# An antibody against a bacterial cold-shock domain

How can an antibody cover exposed aromatic rings while accommodating the charged side chains around them? That is the problem posed by this site on a bacterial cold-shock domain (CSD) protein, where strands rich in aromatic residues are bordered by loops bearing lysines and acids. All structures and binding changes described here are computed predictions, not laboratory observations.

Target sequence: MQRGVEGLAKGSVKWFDTKKGYGFIKQPDGEDIFVHYSGIDGDGFRSLRAGEPVEFEISDGPKGPQATHVVRAP

Starting antibody, heavy and light variable domains: VH: EVQLVQSGAEVKKPGESLKISCKGSGYINTFAEDGWVRQMPGKGLEWMGMILMDFGITYYSEKFKVQVTISADKSISTAYLQWSSLKASDTAMYYCARIEIMRNRGLEYWGQGTLVTVSS VL: DIVMTQTPLSLSVTPGQPASISCRSSQSLLNENGYTQLHWYLQKPGQSPQLLIYEVSNRYSGVPDRFSGSGSGTDFTLKISRVEAEDVGVYYCMQQSFLPSTFGQGTKVEIK

The predicted pose of the binder on its target:
Amino acid sequence: MQRGVEGLAKGSVKWFDTKKGYGFIKQPDGEDIFVHYSGIDGDGFRSLRAGEPVEFEISDGPKGPQATHVVRAP
Amino acid sequence: EVQLVQSGAEVKKPGESLKISCKGSGYINTFAEDGWVRQMPGKGLEWMGMILMDFGITYYSEKFKVQVTISADKSISTAYLQWSSLKASDTAMYYCARIEIMRNRGLEYWGQGTLVTVSS
Amino acid sequence: DIVMTQTPLSLSVTPGQPASISCRSSQSLLNENGYTQLHWYLQKPGQSPQLLIYEVSNRYSGVPDRFSGSGSGTDFTLKISRVEAEDVGVYYCMQQSFLPSTFGQGTKVEIK
């Protein structure tokens, strides 16, 4: 299915609420995907800005998929 | 169908503590914000605060920040509103309401309300 | 905190006639992500509030098409094209664009 064959997913930040610590990423070919601040890579205050291009992994969980290892794309 | 069921009406005296509950039932296996809304007798709605029980995050309206504690037990899908020392001015109807984060359509689901009466 | 001001605070309507409720915010509700989270609720007598309109103009599931919402920035309107007896209650606007969320004072709609 996907084990051993993985690329990072790509999208752009739809919105992110810094006070609530979550937001959504638009995917070109998919549903919007939830992102919690703990899924954003980096040191310090983790947040995203609307419109930013990002790369990420999709992690399935008991409450549905979410973005993990989210990084800003060049 | 998602339903929010609140604990029953309370009659209390000033200085007593109280913890009221709001239990989600039906299919609720999604991320949610659970908010509390006060309605004093004959008055409008006031947003008190909310909890993201999956992430342990609470946010309070400044008016209520030191007056109440919002908490939850996510294992039973239940949010709580708690007073350590009730005042007569806390007499009101208290609603819980839920935003499903993935849908993000405002306070989509509402509990039936818990009437709290505080009098000497 | 964002102040939400509704006008009128009370409205007495002949059945079948239109009604219009204004909601004005103390600052623009367009957030930095480009969304305006302005919602309308109805509280019928003796009931919990119920969602009518979300994000300015979207009717919630099961809400009759005689209800419509419009507006942008700081000025928003709820319209009922033909008021029916079941529409009696208090209507609230609410902003969710910025924490803390805030409600308007409410507009009581009665049938005369």

Residues are numbered sequentially along each chain, not by an antibody scheme. Each mutant is made from, and compared with, the current lead, the best design so far.

## The light-chain edge and the first two heavy loops

Light Gln37 has no steady contact with the target. Does swapping light glutamine 37 to arginine make a weaker binder?

Prediction: Not weaker, just about equivalent, so the starting design remains the current lead. The arginine only grazes target Trp15, and heavy Asn29 loses its hydrogen bond to the backbone of target Pro62.

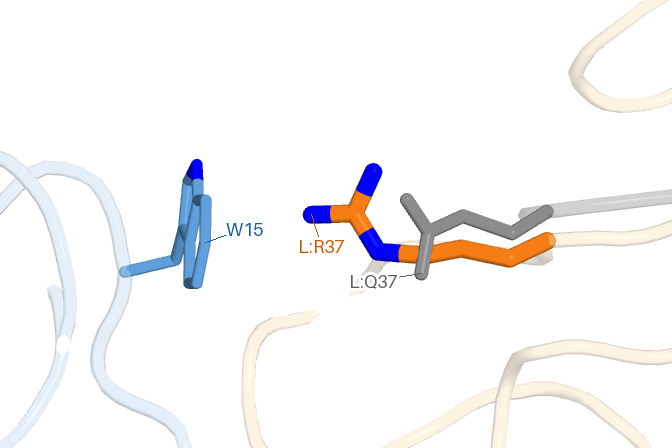
Light glutamine 37 to arginine near target Trp15, with the old side chain gray, the new one orange and the target blue. Dashes in these pictures mark polar contacts in a single prediction; only those that persist from model to model count as bonds in the text.

Heavy Phe31 rests against target Phe34 and Lys63. What does heavy phenylalanine 31 to glutamate do to affinity?

Prediction: It leaves affinity about the same and is not kept. Glutamate meets the same target residues, which suggests that the phenyl ring is not essential here.

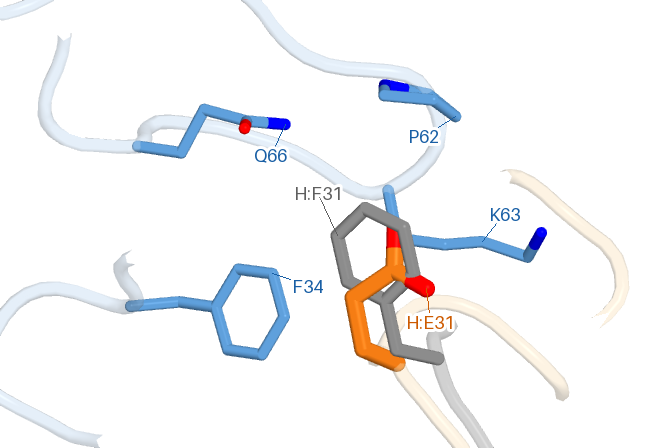
Heavy phenylalanine 31 to glutamate, with target Phe34, Pro62, Lys63 and Gln66.

Heavy Leu52 lies against target Lys20 and Tyr22. Does heavy leucine 52 to histidine enhance affinity over the current lead?

Prediction: No, affinity is diminished, and leucine stays. The mutant cannot be placed reliably on the target, but a polar ring may be a poor substitute for leucine's nonpolar surface.

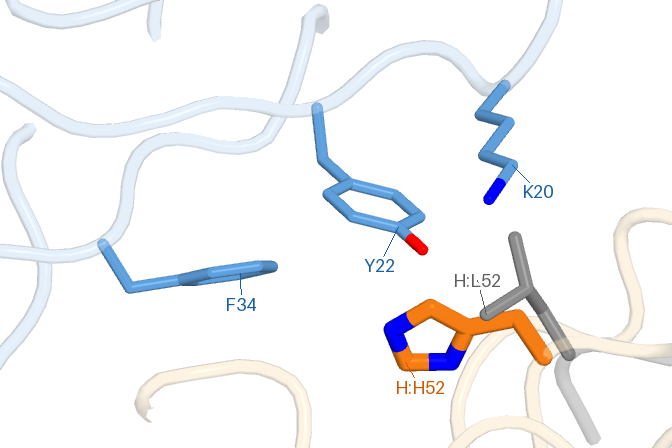
Heavy leucine 52 to histidine, with target Lys20, Tyr22 and Phe34.

Heavy Thr30 just brushes target Lys63. Does heavy threonine 30 to glutamine hurt or help binding?

Prediction: Neither, so threonine stays. The longer side chain still only skims that lysine, as might be expected at the rim of an interface.

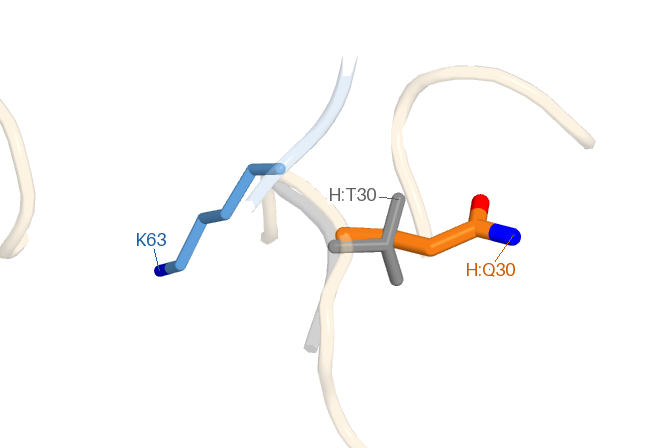
Heavy threonine 30 to glutamine, with target Lys63.

Heavy Glu33 lies along target Lys20, forms a salt bridge with it and hydrogen-bonds to target Tyr22. Light Tyr35 covers target Lys14 and Trp15. Do heavy glutamate 33 to threonine and light tyrosine 35 to glutamate together strengthen or weaken binding?

Prediction: They weaken it, and both are dropped. No dependable structure emerges. Losing the salt bridge, the aromatic packing or both could be responsible.

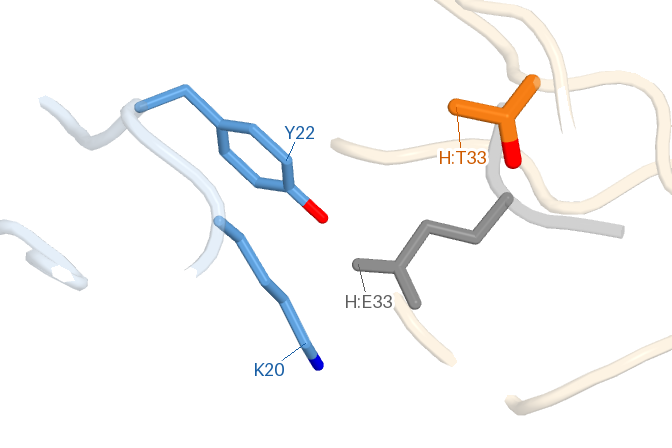
Heavy glutamate 33 to threonine, with target Lys20 and Tyr22.

Heavy Phe55 sits against target Phe34 and His36. What is the binding outcome of heavy phenylalanine 55 to tyrosine?

Prediction: No meaningful shift, and phenylalanine stays. Tyrosine preserves the ring contacts and adds a hydrogen bond to target Gln66, which may only repay the cost of taking those polar groups out of water.

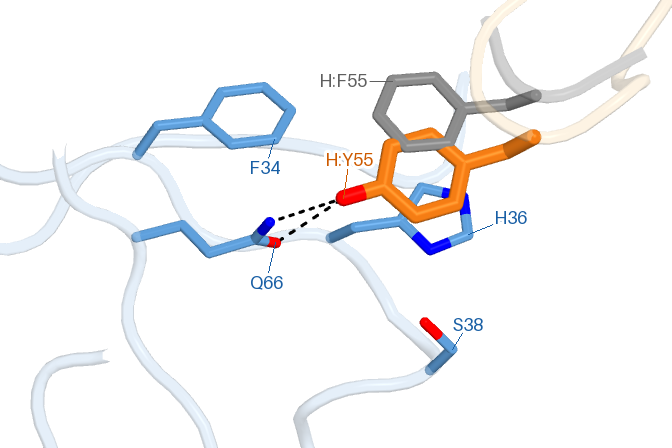
Heavy phenylalanine 55 to tyrosine, with target Phe34, His36, Ser38 and Gln66.

Heavy Asn29 hydrogen-bonds to the backbone of target Pro62. Does heavy asparagine 29 to phenylalanine make a weaker binder?

Prediction: No, a roughly equivalent one, and the current lead stands. The ring gives up the bond and only lightly touches target Pro62 and Lys63, so that bond probably contributes little.

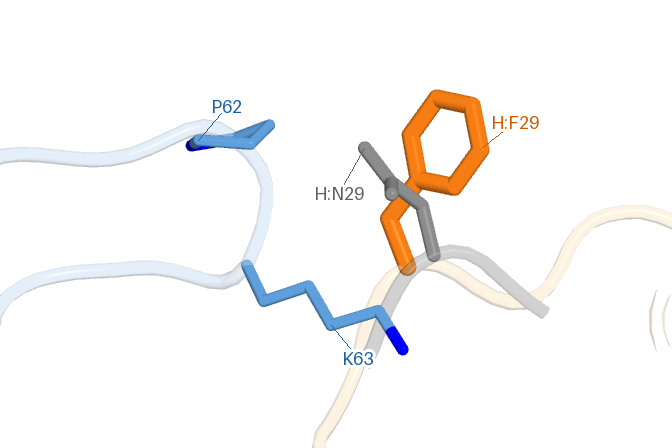
Heavy asparagine 29 to phenylalanine, with target Pro62 and Lys63.

## Around target Phe34, Trp15 and Lys20

Heavy Phe31 contacts target Phe34 and Lys63, while light Gln37 has no lasting partner on the target. What do heavy phenylalanine 31 to tryptophan and light glutamine 37 to arginine together do to affinity?

Prediction: They raise it, and this mutant becomes the current lead. The larger ring keeps the old contacts and extends to target Pro62 and Gln66. The arginine grazes target Trp15, which heavy Ile101 now also contacts. Broader coverage by tryptophan is a plausible reason, since arginine alone makes little difference, but tryptophan is not tested alone and the swaps may cooperate.

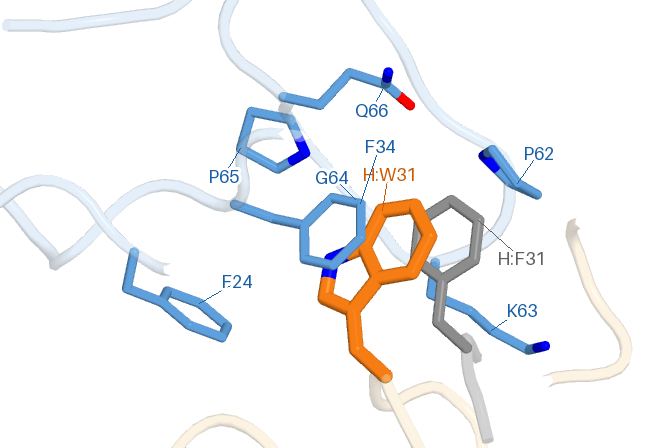
Heavy phenylalanine 31 to tryptophan, with target Phe24, Phe34 and the stretch from Pro62 to Gln66.

Light Arg37 makes only glancing contact with target Trp15. Does light arginine 37 to glycine enhance affinity over the current lead?

Prediction: No, affinity is diminished, so arginine stays. Glycine makes no steady contact, heavy Ile101 loses target Trp15, and heavy Trp31 and Asp54 lose target Pro62. A side chain here may support neighboring residues even while scarcely touching the target.

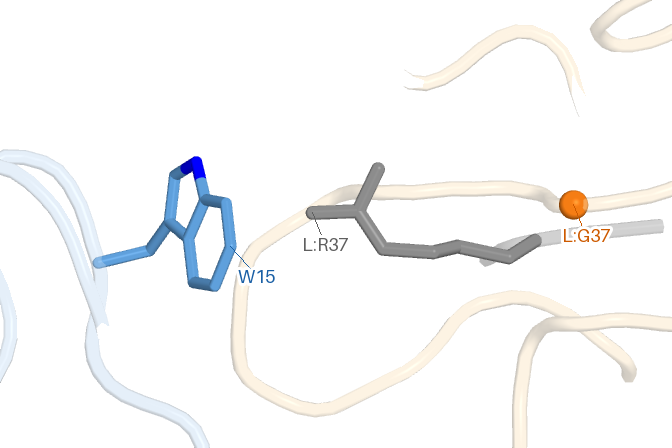
Light arginine 37 to glycine, with target Trp15.

Heavy Glu33 lies against target Lys20 and Tyr22, with a salt bridge to the first and a hydrogen bond to the second. Does heavy glutamate 33 to glutamine hurt or help binding?

Prediction: It hurts greatly and is discarded. The mutant's placement is uncertain, so its contacts cannot be read. Glutamine is nearly the same size but neutral, which points to the charge pairing with target Lys20 as the likely loss.

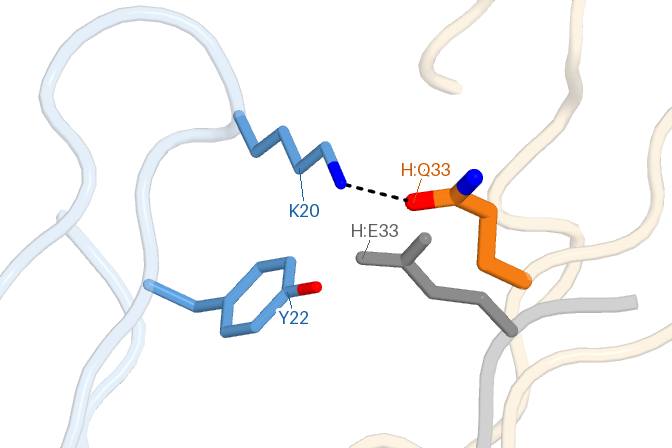
Heavy glutamate 33 to glutamine, with target Lys20 and Tyr22.

## The aromatic strands and their rim

Heavy Met102, in the third heavy loop, rests on target Phe24. Does heavy methionine 102 to lysine strengthen or weaken binding?

Prediction: It strengthens binding and joins the current lead. Lysine still rests on that ring and adds a salt bridge to target Glu31. Its hydrocarbon stem apparently stands in for methionine while its charged tip reaches the acidic loop.

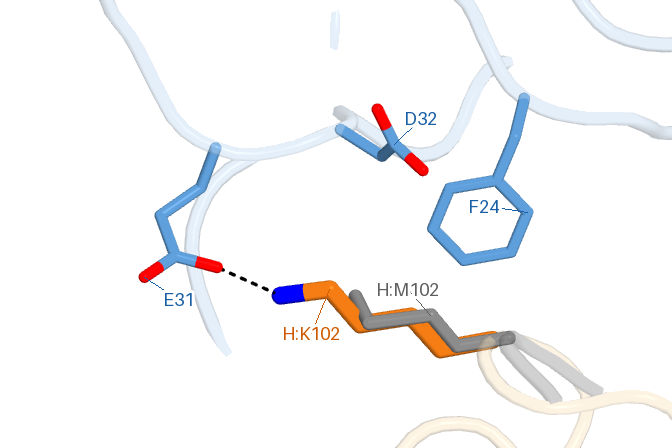
Heavy methionine 102 to lysine, with target Phe24, Glu31 and Asp32.

Heavy Ile28 skims target Lys63. Light Asn33 contacts target Trp15 and Ala50 and hydrogen-bonds to the backbone of target Phe16. What is the binding outcome of heavy isoleucine 28 to tyrosine with light asparagine 33 to tyrosine?

Prediction: A reduction, and neither swap is kept. Light Tyr33 retains the old interactions and adds packing against target Phe16, while heavy Tyr28 finds no steady partner. Heavy Trp31 and Asp54 lose target Pro62, and heavy Asn104 loses target Trp15. Either bulky ring might be displacing its neighbors.

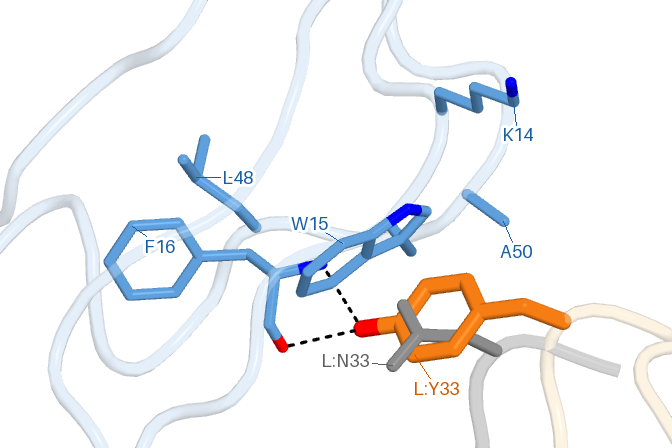
Light asparagine 33 to tyrosine, with target Lys14, Trp15, Phe16, Leu48 and Ala50.

Light Arg37 still just reaches target Trp15. Does light arginine 37 to tyrosine make a weaker binder?

Prediction: Not weaker, just comparable, and arginine stays. Tyrosine brushes the same ring, so positive charge seems unnecessary. Heavy Trp31 and Asp54 lose target Pro62 here too, suggesting that this loss alone does not explain the glycine result.

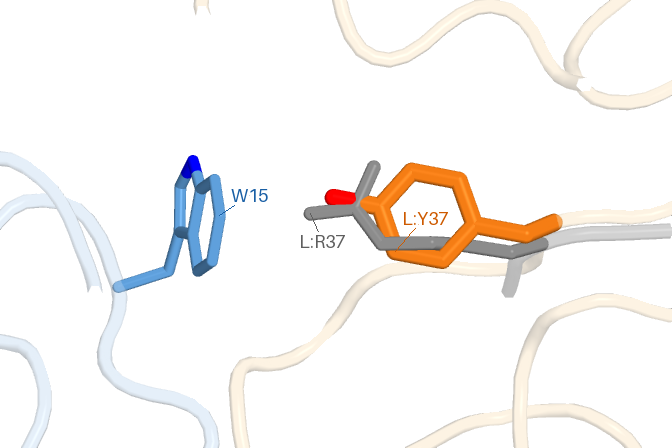
Light arginine 37 to tyrosine, with target Trp15.

Heavy Ile101 nestles against target Trp15, Tyr22 and Phe24. What does heavy isoleucine 101 to leucine do to affinity?

Prediction: It raises affinity greatly and is carried into the current lead. Leucine touches the same rings, so its partners alone do not explain the gain. Elsewhere, heavy Trp31 now meets target Phe24, heavy Ile57 meets target Tyr22, and heavy Asn29 meets target Lys63. Moving the side-chain branch one carbon farther from the backbone may let the surfaces settle together more closely.

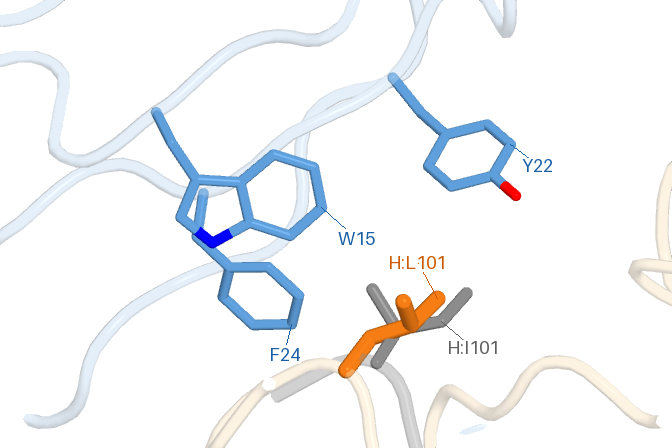
Heavy isoleucine 101 to leucine, with target Trp15, Tyr22 and Phe24.

## Beside target His36, Tyr22 and Trp15

In the current lead, heavy Phe55 still lies against target Phe34 and His36. Does heavy phenylalanine 55 to tyrosine enhance affinity in this setting?

Prediction: No, affinity is comparable, and phenylalanine stays. The hydrogen bond to target Gln66 forms again, apparently with no net benefit.

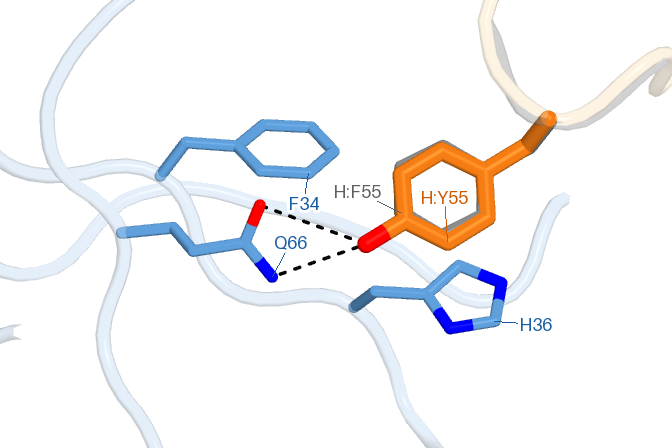
Heavy phenylalanine 55 to tyrosine, with target Phe34, His36 and Gln66.

Heavy Glu33 packs against and bonds with target Lys20 and Tyr22, while light Arg37 grazes target Trp15. Do heavy glutamate 33 to aspartate and light arginine 37 to glycine together hurt or help binding?

Prediction: They hurt, and the current lead stands. Aspartate keeps the salt bridge and hydrogen bond but no longer lies along target Lys20, and glycine has no steady contact. Heavy Tyr59 and light Tyr35 lose hydrogen bonds to the target backbone at Lys19 and Lys14, respectively. Glycine alone is unfavorable in an earlier lead, so the shorter acid cannot be singled out.

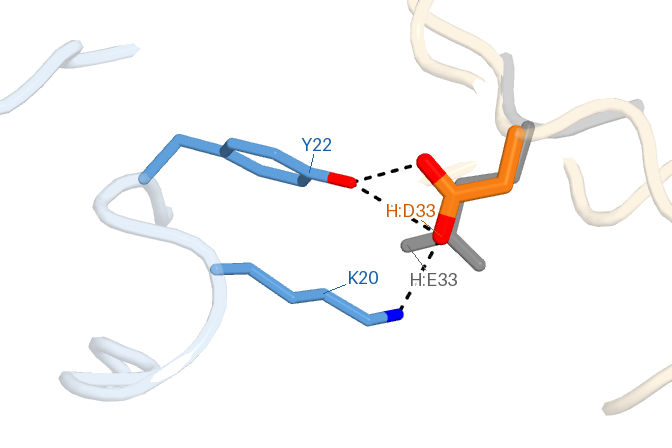
Heavy glutamate 33 to aspartate, with target Lys20 and Tyr22.

Heavy Asn104 leans on target Trp15, which light Arg37 touches lightly. Do heavy asparagine 104 to aspartate and light arginine 37 to glycine together strengthen or weaken binding?

Prediction: They weaken it greatly, and both are dropped. Neither new residue holds a target contact. Heavy Trp31 loses target Gly61, and heavy Tyr59 loses some of its interactions with target Lys19 and Lys20. Uncovering part of target Trp15 is a likely cause, although aspartate's share is not isolated.

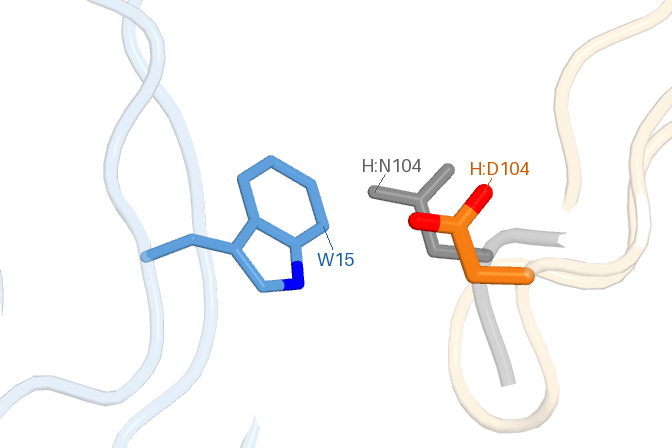
Heavy asparagine 104 to aspartate, with target Trp15.

## The whole interface

The best design overall carries heavy Trp31, Leu101 and Lys102 with light Arg37. It is predicted to bind far better than the starting antibody, and its interface is modelled with confidence.

Its sequence: VH: EVQLVQSGAEVKKPGESLKISCKGSGYINTWAEDGWVRQMPGKGLEWMGMILMDFGITYYSEKFKVQVTISADKSISTAYLQWSSLKASDTAMYYCARIELKRNRGLEYWGQGTLVTVSS VL: DIVMTQTPLSLSVTPGQPASISCRSSQSLLNENGYTRLHWYLQKPGQSPQLLIYEVSNRYSGVPDRFSGSGSGTDFTLKISRVEAEDVGVYYCMQQSFLPSTFGQGTKVEIK

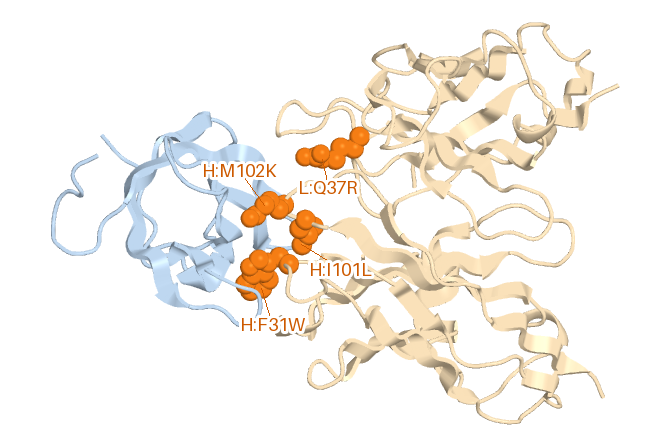
The whole final complex, with the target pale blue, the antibody pale orange and side chains that differ from the start as orange spheres.

The predictions favor well-fitted nonpolar cover for the target's aromatic strands. That means leucine at heavy 101 against target Trp15, Tyr22 and Phe24, and leucine rather than histidine at heavy 52. Either phenylalanine or tyrosine serves at heavy 55. Tryptophan at heavy 31, favored together with light Arg37, spans from target Phe34 to the loop around target Pro62.

Around those rings, the predictions favor complementary charges: glutamate at heavy 33 for target Lys20, and lysine at heavy 102 for target Glu31. Beside target Trp15, they favor a substantial side chain at light 37, such as arginine or tyrosine.

The clearest things to avoid are neutralizing heavy 33 and reducing light 37 to glycine. Paired swaps also argue, less decisively, against acids at heavy 104 or light 35 and against tyrosines at heavy 28 and light 33.